# Designing an antibody Fv against an Mrr domain protein

The target is a restriction endonuclease type IV Mrr domain-containing protein from Gammaproteobacteria.

Target sequence: MVLVEVKKTPAKTGLNTVEDFQEKVEAYRRLFPEKTILPAVLSLGGFTKEAKPFCDAQGIAIAEQIEHY

Starting binder, numbered sequentially along each chain: VH: EVKLDETGGGLVQPGRPMKLSCVASGFELKNYLMNWVRQSPEKGLEWVAQILSLSFGAETYYSDSVKGRFTISRDDSKSSVYLQMNNLRVEDMGIYYCTGGRGEHDYWGQGTSVTVSS VL: DVVMTQTPLSLPVSLGDQASISCRSSQSDSSSNGNYFLRWYLQKPGQSPKVLIYKASNRFSGVPDRFSGSGSGTDFTLKISRVEAEDLGVYFCSQMHNAEITFGGGTKLEIK

Here is the predicted structure of the unmutated complex.
Amino acid sequence: MVLVEVKKTPAKTGLNTVEDFQEKVEAYRRLFPEKTILPAVLSLGGFTKEAKPFCDAQGIAIAEQIEHY
Amino acid sequence: EVKLDETGGGLVQPGRPMKLSCVASGFELKNYLMNWVRQSPEKGLEWVAQILSLSFGAETYYSDSVKGRFTISRDDSKSSVYLQMNNLRVEDMGIYYCTGGRGEHDYWGQGTSVTVSS
Amino acid sequence: DVVMTQTPLSLPVSLGDQASISCRSSQSDSSSNGNYFLRWYLQKPGQSPKVLIYKASNRFSGVPDRFSGSGSGTDFTLKISRVEAEDLGVYFCSQMHNAEITFGGGTKLEIK
Repeated sequence: MVLVEVKKTPAKTGLNTVEDFQEKVEAYRRLFPEKTILPAVLSLGGFTKEAKPFCDAQGIAIAEQIEHY
Repeated sequence: EVKLDETGGGLVQPGRPMKLSCVASGFELKNYLMNWVRQSPEKGLEWVAQILSLSFGAETYYSDSVKGRFTISRDDSKSSVYLQMNNLRVEDMGIYYCTGGRGEHDYWGQGTSVTVSS
Repeated sequence: DVVMTQTPLSLPVSLGDQASISCRSSQSDSSSNGNYFLRWYLQKPGQSPKVLIYKASNRFSGVPDRFSGSGSGTDFTLKISRVEAEDLGVYFCSQMHNAEITFGGGTKLEIK
């Protein structure tokens, strides 16, 4: 199961945004404990210096631009 | 079994350099951000430096007390994290732990002792 | 800068007693619930710290249920309902602000 948050604005994604996303991930894990959750945040504007380490520590995948493949 | 083994500590004179190593086993180090944390009787536990995982660009962060003097690095092909300490001061003395985690995992090594004395 | 203050500095107990340790931060936890980054550690003599509690109240795997944590914002508490010999040592809280980790000064739990 993949949970994705997409931020299309040029502003950097900050700590509050990724914390709120992680709370949603944890809520989903409590509801569906047998599912493997793969969280990701896609931010066109990138991430602040506080948000990036938070995502790394939580196992949230990040991308700073959306590419077609 | 997860294990973090710190080495490289010892006695050093003020102003001299020292390099610490941390070898990881039992998990894929490349997926983890890692920290150095030191402990002294005078100051207790102090965070020193952090390095992000490779997929996060291995970006580095430092406490104000060590900026410009210490460098954290990683070599994931050797399952290792390093701390290069330059211009050591008496205030840097203590036990240095390699630590890291992901999600609800939290790993600490046993520490390596650094004594800074003239 | 952030200061984490633990009280008491030393807590003498008899085995079987309840123990209560306080941690106060000079700056509120920045998480939505005010507790996401608050952790408790136990360091036994001659050992490295071992994590007990994360998110202020969640026990790590293998941590006995006699350990309970609570609090949010700036004030946090760790309680041990019935102290056992293996619980003796120094307890630390920690919190993260602005990508920096700060530790409390420690509380030594020891026999009267």

All structures and effects here are computed predictions, with no laboratory measurement behind them.

## Candidate 1

Consider heavy-chain p.Leu33Ile with light-chain p.Ser30Glu and p.Asn98Leu. Do they raise, lower or preserve predicted binding?

They lower it. Ile33 rests against target Asp56 and Ala57 as leucine does, Glu30 makes no lasting contact, and Leu98 moves from grazing target Glu50 to pressing against it. These contacts do not explain the decline.

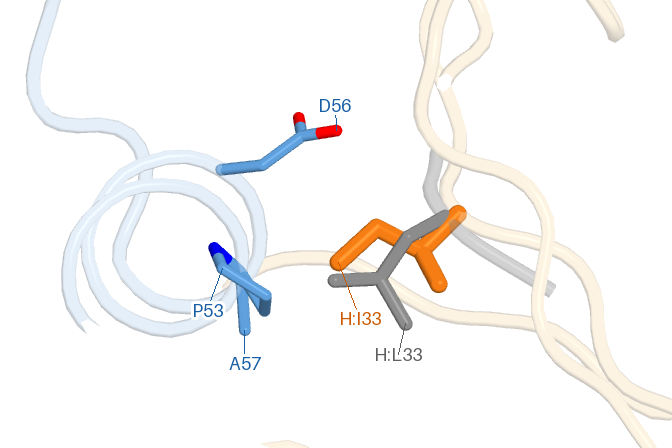
Heavy-chain p.Leu33Ile by target Asp56 and Ala57, with the old side chain gray, the new orange and the target blue. In every panel, a dashed line is a polar contact in that particular model; the text follows the consensus of the predictions, so the two can differ.

## Candidate 2

Is heavy-chain p.Leu33Ile with light-chain p.Ser30Asp and p.Lys55Ala predicted to make the binder stickier?

No, likely less sticky, and no reliable complex emerges. Alanine cannot reproduce the salt bridge from light-chain Lys55 to target Glu26, which may contribute.

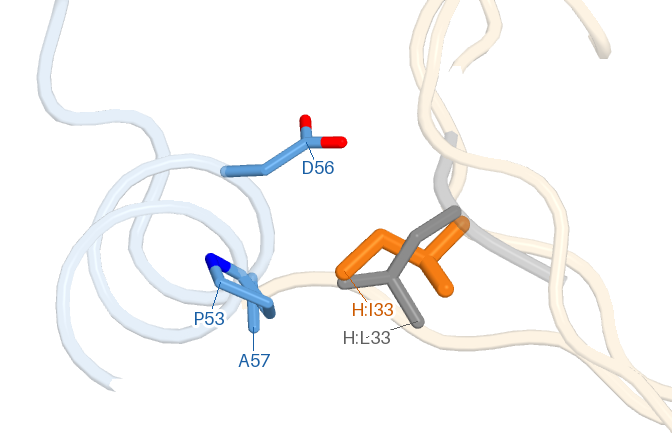
Heavy-chain p.Leu33Ile by target Pro53, Asp56 and Ala57.

## Candidate 3

Should light-chain p.Ser32Arg and p.Asn33Ser go into affinity maturation?

Yes; they boost predicted binding. The original CDR-L1 residues only brush an acidic target helix. Arg32 forms salt bridges with its Glu19, Asp20 and Glu23, while Ser33 hydrogen-bonds to Glu19. Complementary charge plausibly helps, and this becomes the parent sequence.

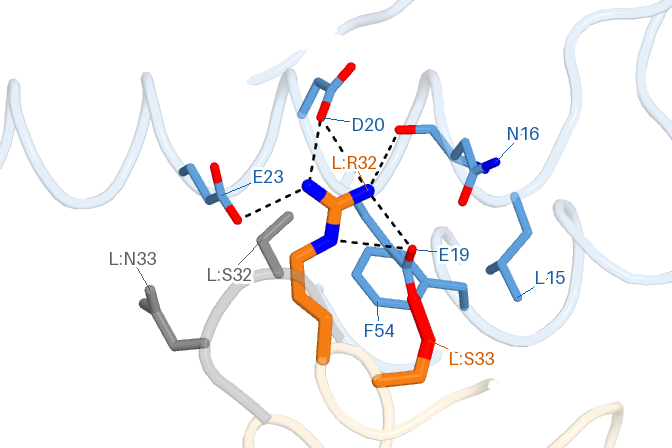
Light-chain p.Ser32Arg and p.Asn33Ser by target Glu19, Asp20 and Glu23, with the old binder overlaid on the new pose.

## Candidate 4

Does heavy-chain p.Phe56Ser with light-chain p.Phe37Leu and p.His97Lys reduce the predicted hold on the target?

No, it is about the same. Ser56 gives up contact with target Lys52 and Cys55 but hydrogen-bonds to target Asp56, perhaps compensating. Leu37 keeps target Phe54 and Gln58 but loses Ala57, and Lys97 stays unengaged. The parent sequence stands.

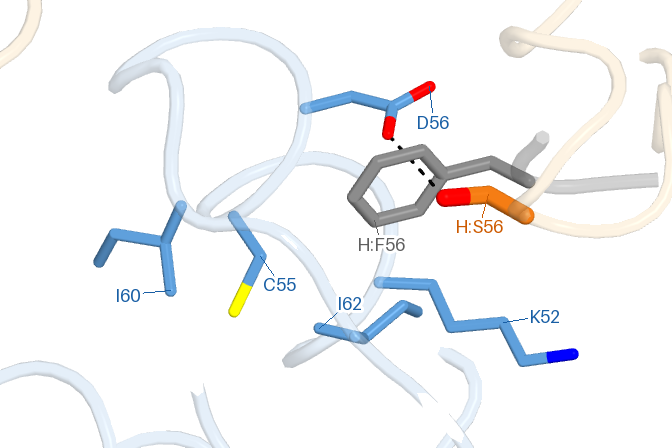
Heavy-chain p.Phe56Ser by target Lys52, Asp56 and Ile62.

## Candidate 5

Do light-chain p.Arg32Asp, p.Ser33Thr and p.Tyr36Asp give better predicted affinity than the parent sequence has?

No, poorer. The salt bridges at position 32 and hydrogen bonds at 33 vanish, and Asp36 only skims target Gln22 and Phe54, where tyrosine sits snugly. The acidic helix probably repels the added carboxylates.

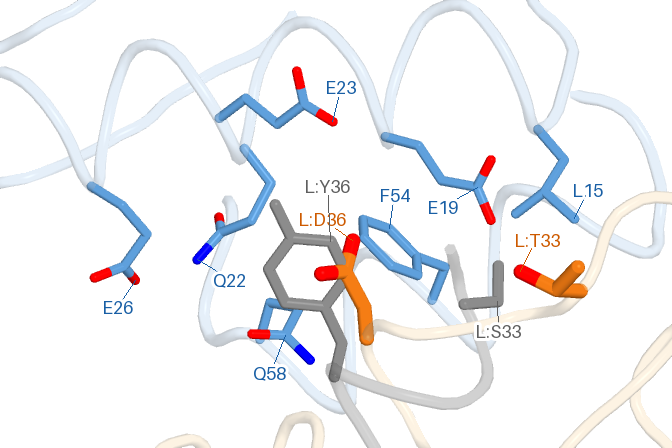
Light-chain p.Tyr36Asp and p.Ser33Thr by target Glu19, Gln22 and Phe54.

## Candidate 6

Suppose heavy-chain p.Phe56Asn and light-chain p.Asn98Gly were present. Would the modelled binder be poorer?

Yes, poorer. Asn56 hydrogen-bonds to target Asp56 and the backbone of Ile60 and Ile62. However, Gly98 loosens contact with target Glu50, and heavy-chain Tyr61 loses target Lys49 and Pro53. Those losses may outweigh the new bonds.

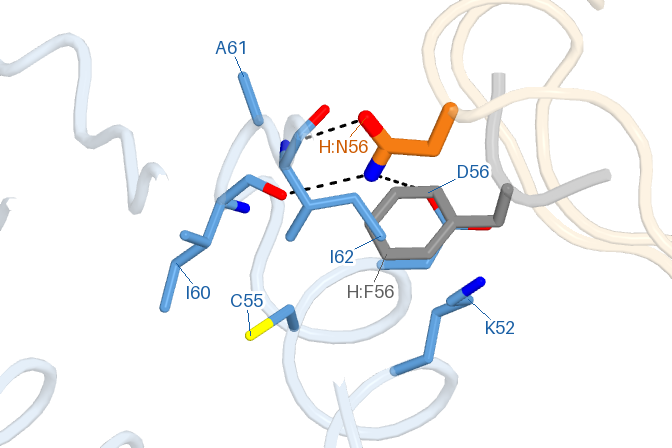
Heavy-chain p.Phe56Asn by target Asp56, Ile60 and Ile62.

## Candidate 7

Consider heavy-chain p.Phe56Asn and p.Gly103Arg. Does predicted binding rise, fall or hold?

It falls. Asn56 makes the same hydrogen bonds, and Arg103 in CDR-H3 pairs with target Glu26 while approaching the like-charged Arg29. Meanwhile, light-chain Arg32 loses its salt bridge to target Glu19, a possible cost.

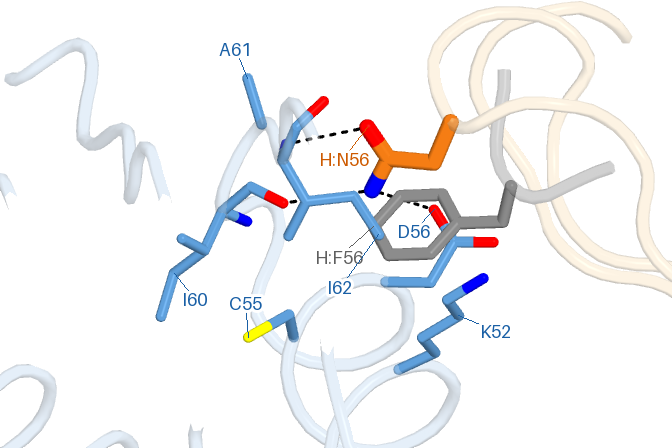
Heavy-chain p.Phe56Asn by target Lys52, Asp56 and Ile62.

## Candidate 8

Are light-chain p.Ser33Asn and p.Tyr36Lys predicted to make the binder stickier?

No, likely less sticky. Asn33 drops the hydrogen bonds to target Glu19. Lys36 abandons target Gln22 and Phe54 and hardly reaches the nearby glutamates, suggesting that its charge buys little.

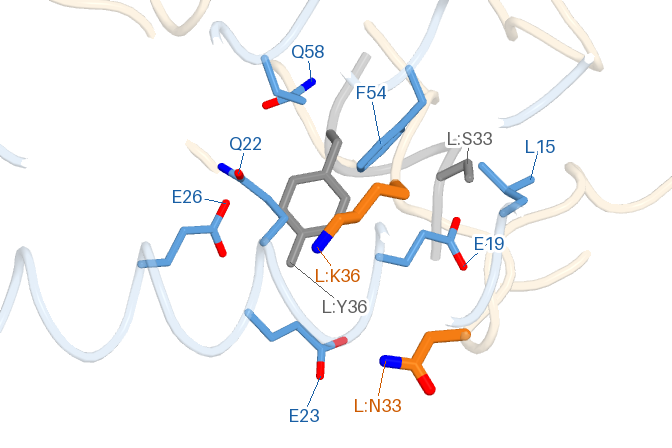
Light-chain p.Tyr36Lys and p.Ser33Asn by target Glu19, Gln22 and Phe54.

## Candidate 9

Should heavy-chain p.Leu52Arg and p.Arg102Met with light-chain p.Arg32Lys go into affinity maturation?

No; they severely undermine predicted binding, leaving no trustworthy pose. Heavy-chain Leu52 normally lies against target Lys52 and Pro53, where arginine might be repelled. Heavy-chain Arg102's contact with target Gly59 and light-chain Arg32's salt bridges are also at stake, so the cause is unresolved.

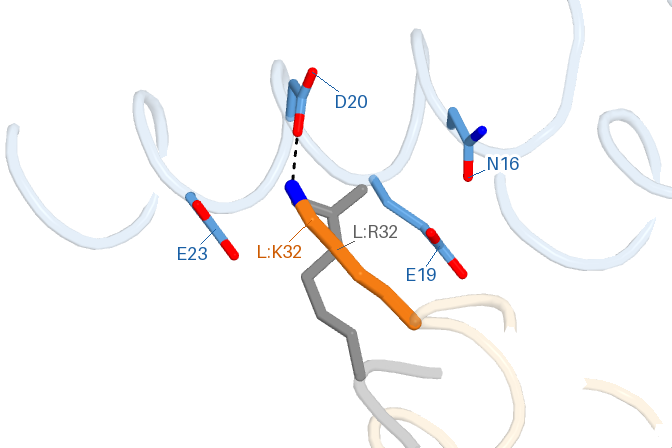
Light-chain p.Arg32Lys by target Glu19, Asp20 and Glu23.

## Candidate 10

Does heavy-chain p.Phe56Leu with light-chain p.Ser33Ala and p.Tyr36Arg reduce the predicted hold?

Yes, greatly. Leu56 loses target Lys52 and Cys55, and Ala33 loses the hydrogen bonds to target Glu19. Arg36 forms salt bridges with target Glu19 and Glu23, but light-chain Arg32 loses its own to Glu19, so the arginines may compete.

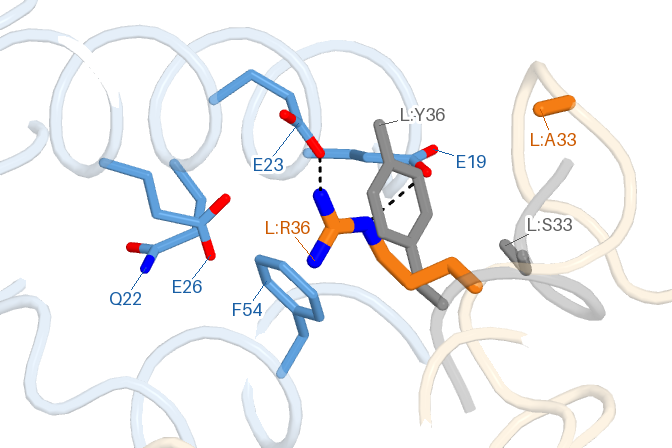
Light-chain p.Tyr36Arg and p.Ser33Ala by target Glu19, Glu23 and Phe54, with the old binder overlaid on the new pose.

## Candidate 11

Does heavy-chain p.Leu52Phe with light-chain p.Arg32Phe and p.Tyr36His improve on the parent sequence's predicted affinity?

No, it is far poorer, and the binder's placement is uncertain. Phe32 cannot form salt bridges with the acidic helix, and the other mutations may disturb the fit against target Pro53 and Phe54.

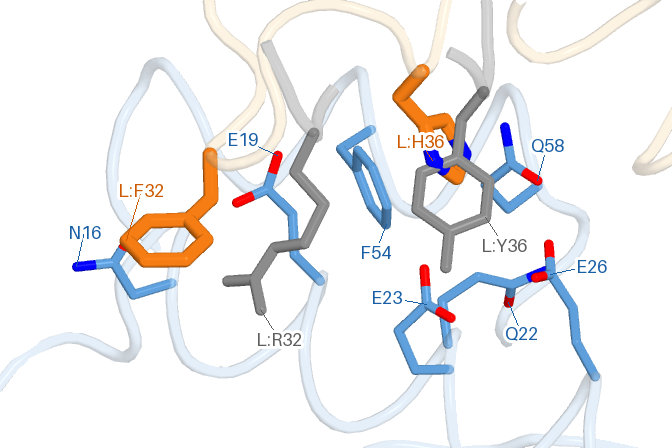
Light-chain p.Tyr36His and p.Arg32Phe by target Glu19, Glu23 and Phe54.

## Candidate 12

Suppose heavy-chain p.Arg102Lys and light-chain p.Ser33Asp were present. Would predicted binding be poorer?

Yes. Lys102 preserves contact with target Gly59, but Asp33 forfeits the hydrogen bonds to target Glu19. An acid facing another acid seems the likelier cause.

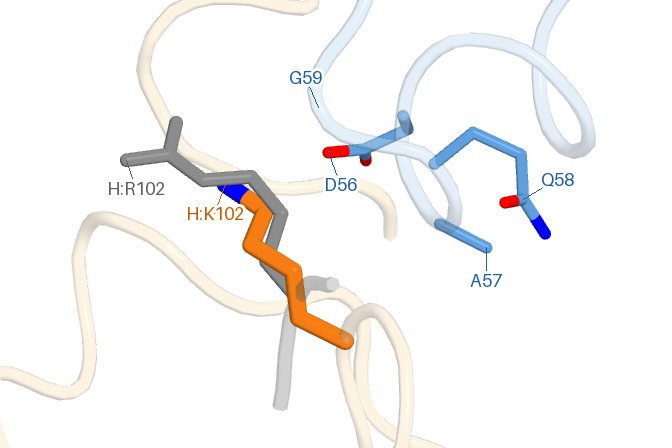
Heavy-chain p.Arg102Lys by target Gln58 and Gly59.

## Candidate 13

Consider heavy-chain p.Gly101Leu and p.Gly103Arg with light-chain p.Ser30Asp. Do they raise, lower or preserve predicted binding?

They raise it. Leu101 settles against target Ala57, where glycine makes no lasting contact. Arg103 keeps the backbone hydrogen bond to Ala57 and adds contact with target Gln58, despite nearby Arg29. Asp30 remains unengaged, so fuller CDR-H3 packing may explain the gain. All three enter the parent sequence.

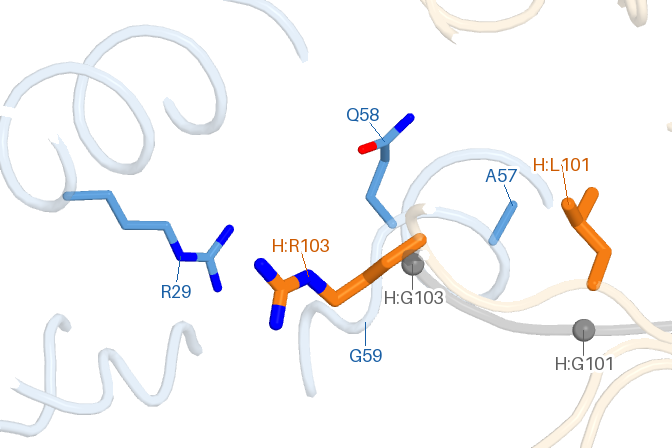
Heavy-chain p.Gly103Arg and p.Gly101Leu by target Arg29, Ala57 and Gln58.

## Candidate 14

Are heavy-chain p.Phe56Asn and p.Glu59Asp with light-chain p.Asn98Gly predicted to make the binder stickier?

Yes, likely stickier. Asn56 again bonds to target Asp56 and the Ile60 and Ile62 backbone. The shorter Asp59 keeps the salt bridge to target Lys52 and also nestles against it, while Gly98 only grazes the target. The contrast with candidate 6 could reflect Asp59 or the changed parent sequence. All three are carried forward.

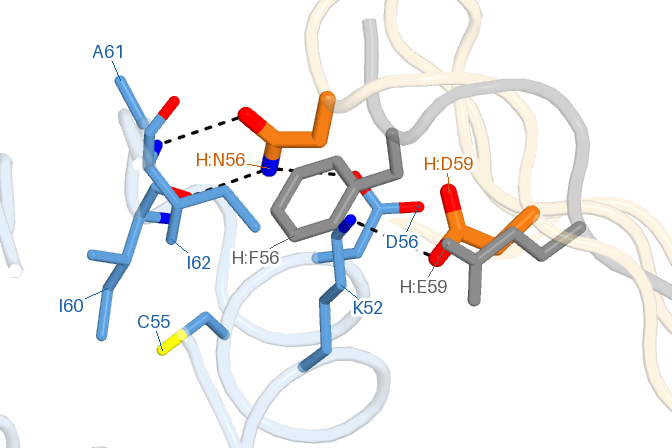
Heavy-chain p.Phe56Asn and p.Glu59Asp by target Lys52, Asp56 and Ile62.

## Candidate 15

Should heavy-chain p.Asn56Met and light-chain p.Gly98Met go into affinity maturation?

No; predicted binding drops sharply. Met56 still touches target Asp56 and Ile62 but cannot make asparagine's side-chain hydrogen bonds. Met98 adds contact with target Leu15 and Glu50, apparently without compensating.

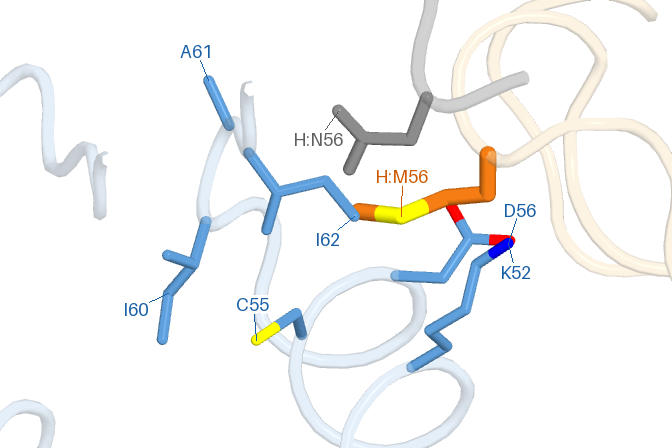
Heavy-chain p.Asn56Met by target Asp56, Ile60 and Ile62.

## Candidate 16

Does heavy-chain p.Asn56Phe with light-chain p.Arg32Ser and p.Phe37Leu reduce the predicted hold?

Yes, greatly. Phe56 regains target Lys52 and Cys55 but sacrifices asparagine's hydrogen bonds. Ser32 loses the salt bridges, and Leu37 keeps target Phe54 but loses Ala57 and Gln58. Weakening several patches together probably explains the drop.

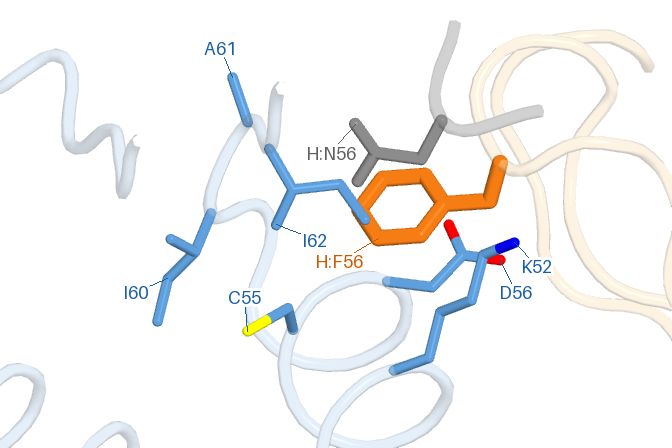
Heavy-chain p.Asn56Phe by target Lys52, Asp56 and Ile62.

## Candidate 17

Do heavy-chain p.Leu52Ile and p.Arg103Gly with light-chain p.Arg32Leu give better predicted affinity than the parent sequence has?

No, poorer. Ile52 loses target Pro53, and Gly103 loses target Arg29 and Gln58. Leu32 still touches target Glu19 but forms no salt bridges, suggesting that contact cannot replace charge pairing.

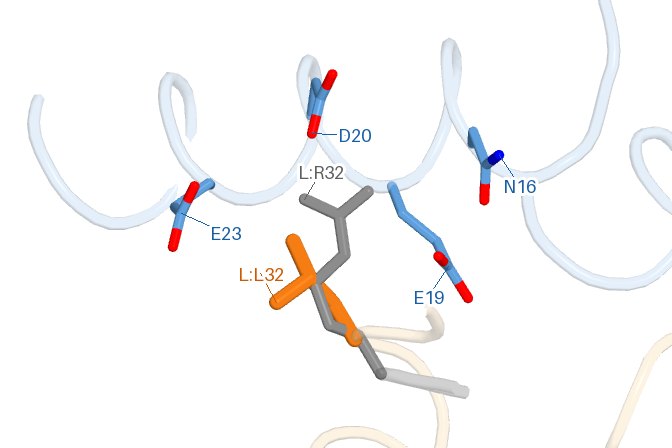
Light-chain p.Arg32Leu by target Glu19, Asp20 and Glu23.

## Candidate 18

Suppose heavy-chain p.Asp59Gly and light-chain p.Gly98Ser and p.Ala99Thr were present. Would the modelled binder be poorer?

Yes, far poorer. Gly59 removes the salt bridge to target Lys52. Ser98 meets target Glu50, but Thr99 loosens contact with target Pro53, which heavy-chain Tyr61 also loses. Both the lost charge pair and the looser fit may contribute.

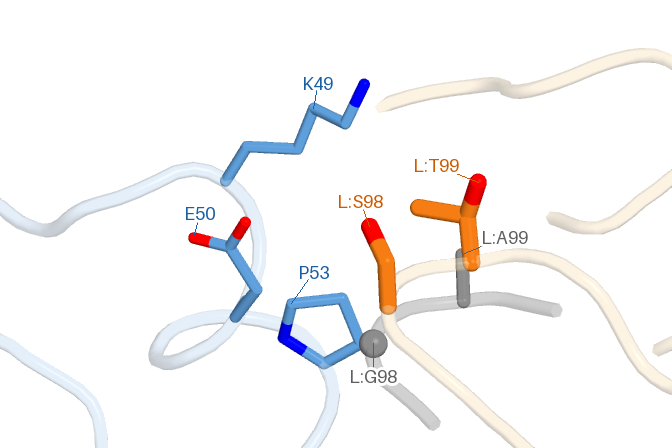
Light-chain p.Gly98Ser and p.Ala99Thr by target Lys49, Glu50 and Pro53.

## What the predictions favor

Candidate 14 is the best overall, predicted to bind far better than the starting design, with a confidently modelled interface.

Its sequence: VH: EVKLDETGGGLVQPGRPMKLSCVASGFELKNYLMNWVRQSPEKGLEWVAQILSLSNGADTYYSDSVKGRFTISRDDSKSSVYLQMNNLRVEDMGIYYCTGLRREHDYWGQGTSVTVSS VL: DVVMTQTPLSLPVSLGDQASISCRSSQSDDSRSGNYFLRWYLQKPGQSPKVLIYKASNRFSGVPDRFSGSGSGTDFTLKISRVEAEDLGVYFCSQMHGAEITFGGGTKLEIK

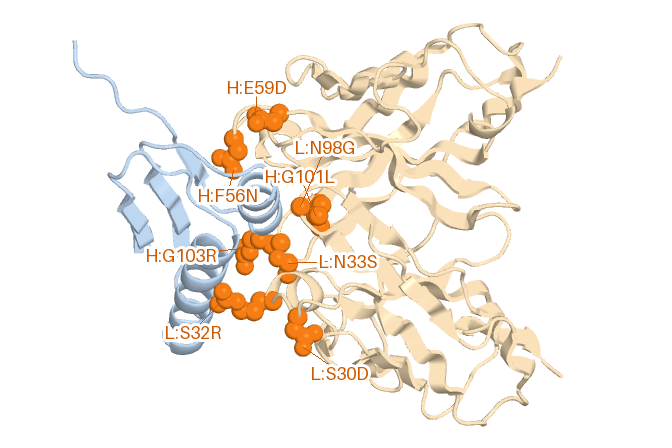
The final complex, with the target pale blue, the binder pale orange and side chains that differ from the start as orange spheres.

Because mutations come in groups, each positional preference is an inference. At the target's acidic helix, the predictions favor light-chain Arg32 against Glu19, Asp20 and Glu23, a small hydrogen-bond donor in light-chain Ser33, and light-chain Lys55 opposite Glu26.

Around target Pro53, Phe54 and Ala57, they favor close nonpolar packing from heavy-chain Leu33, Leu52, Tyr61 and Leu101 and light-chain Tyr36, Phe37 and Ala99. Heavy-chain Arg103 covers target Gln58. In CDR-H2, they favor an acid at 59 for target Lys52, Ser53 bonded to target Asp56 and, in the final setting, Asn56 reaching the target's Ile60 and Ile62 backbone.

They disfavor acids at light-chain 32 and 33, any tested replacement of light-chain Tyr36 or heavy-chain Leu52, and hydrophobic side chains in place of heavy-chain Asn56. New salt bridges are worth pursuing only if the existing contacts survive.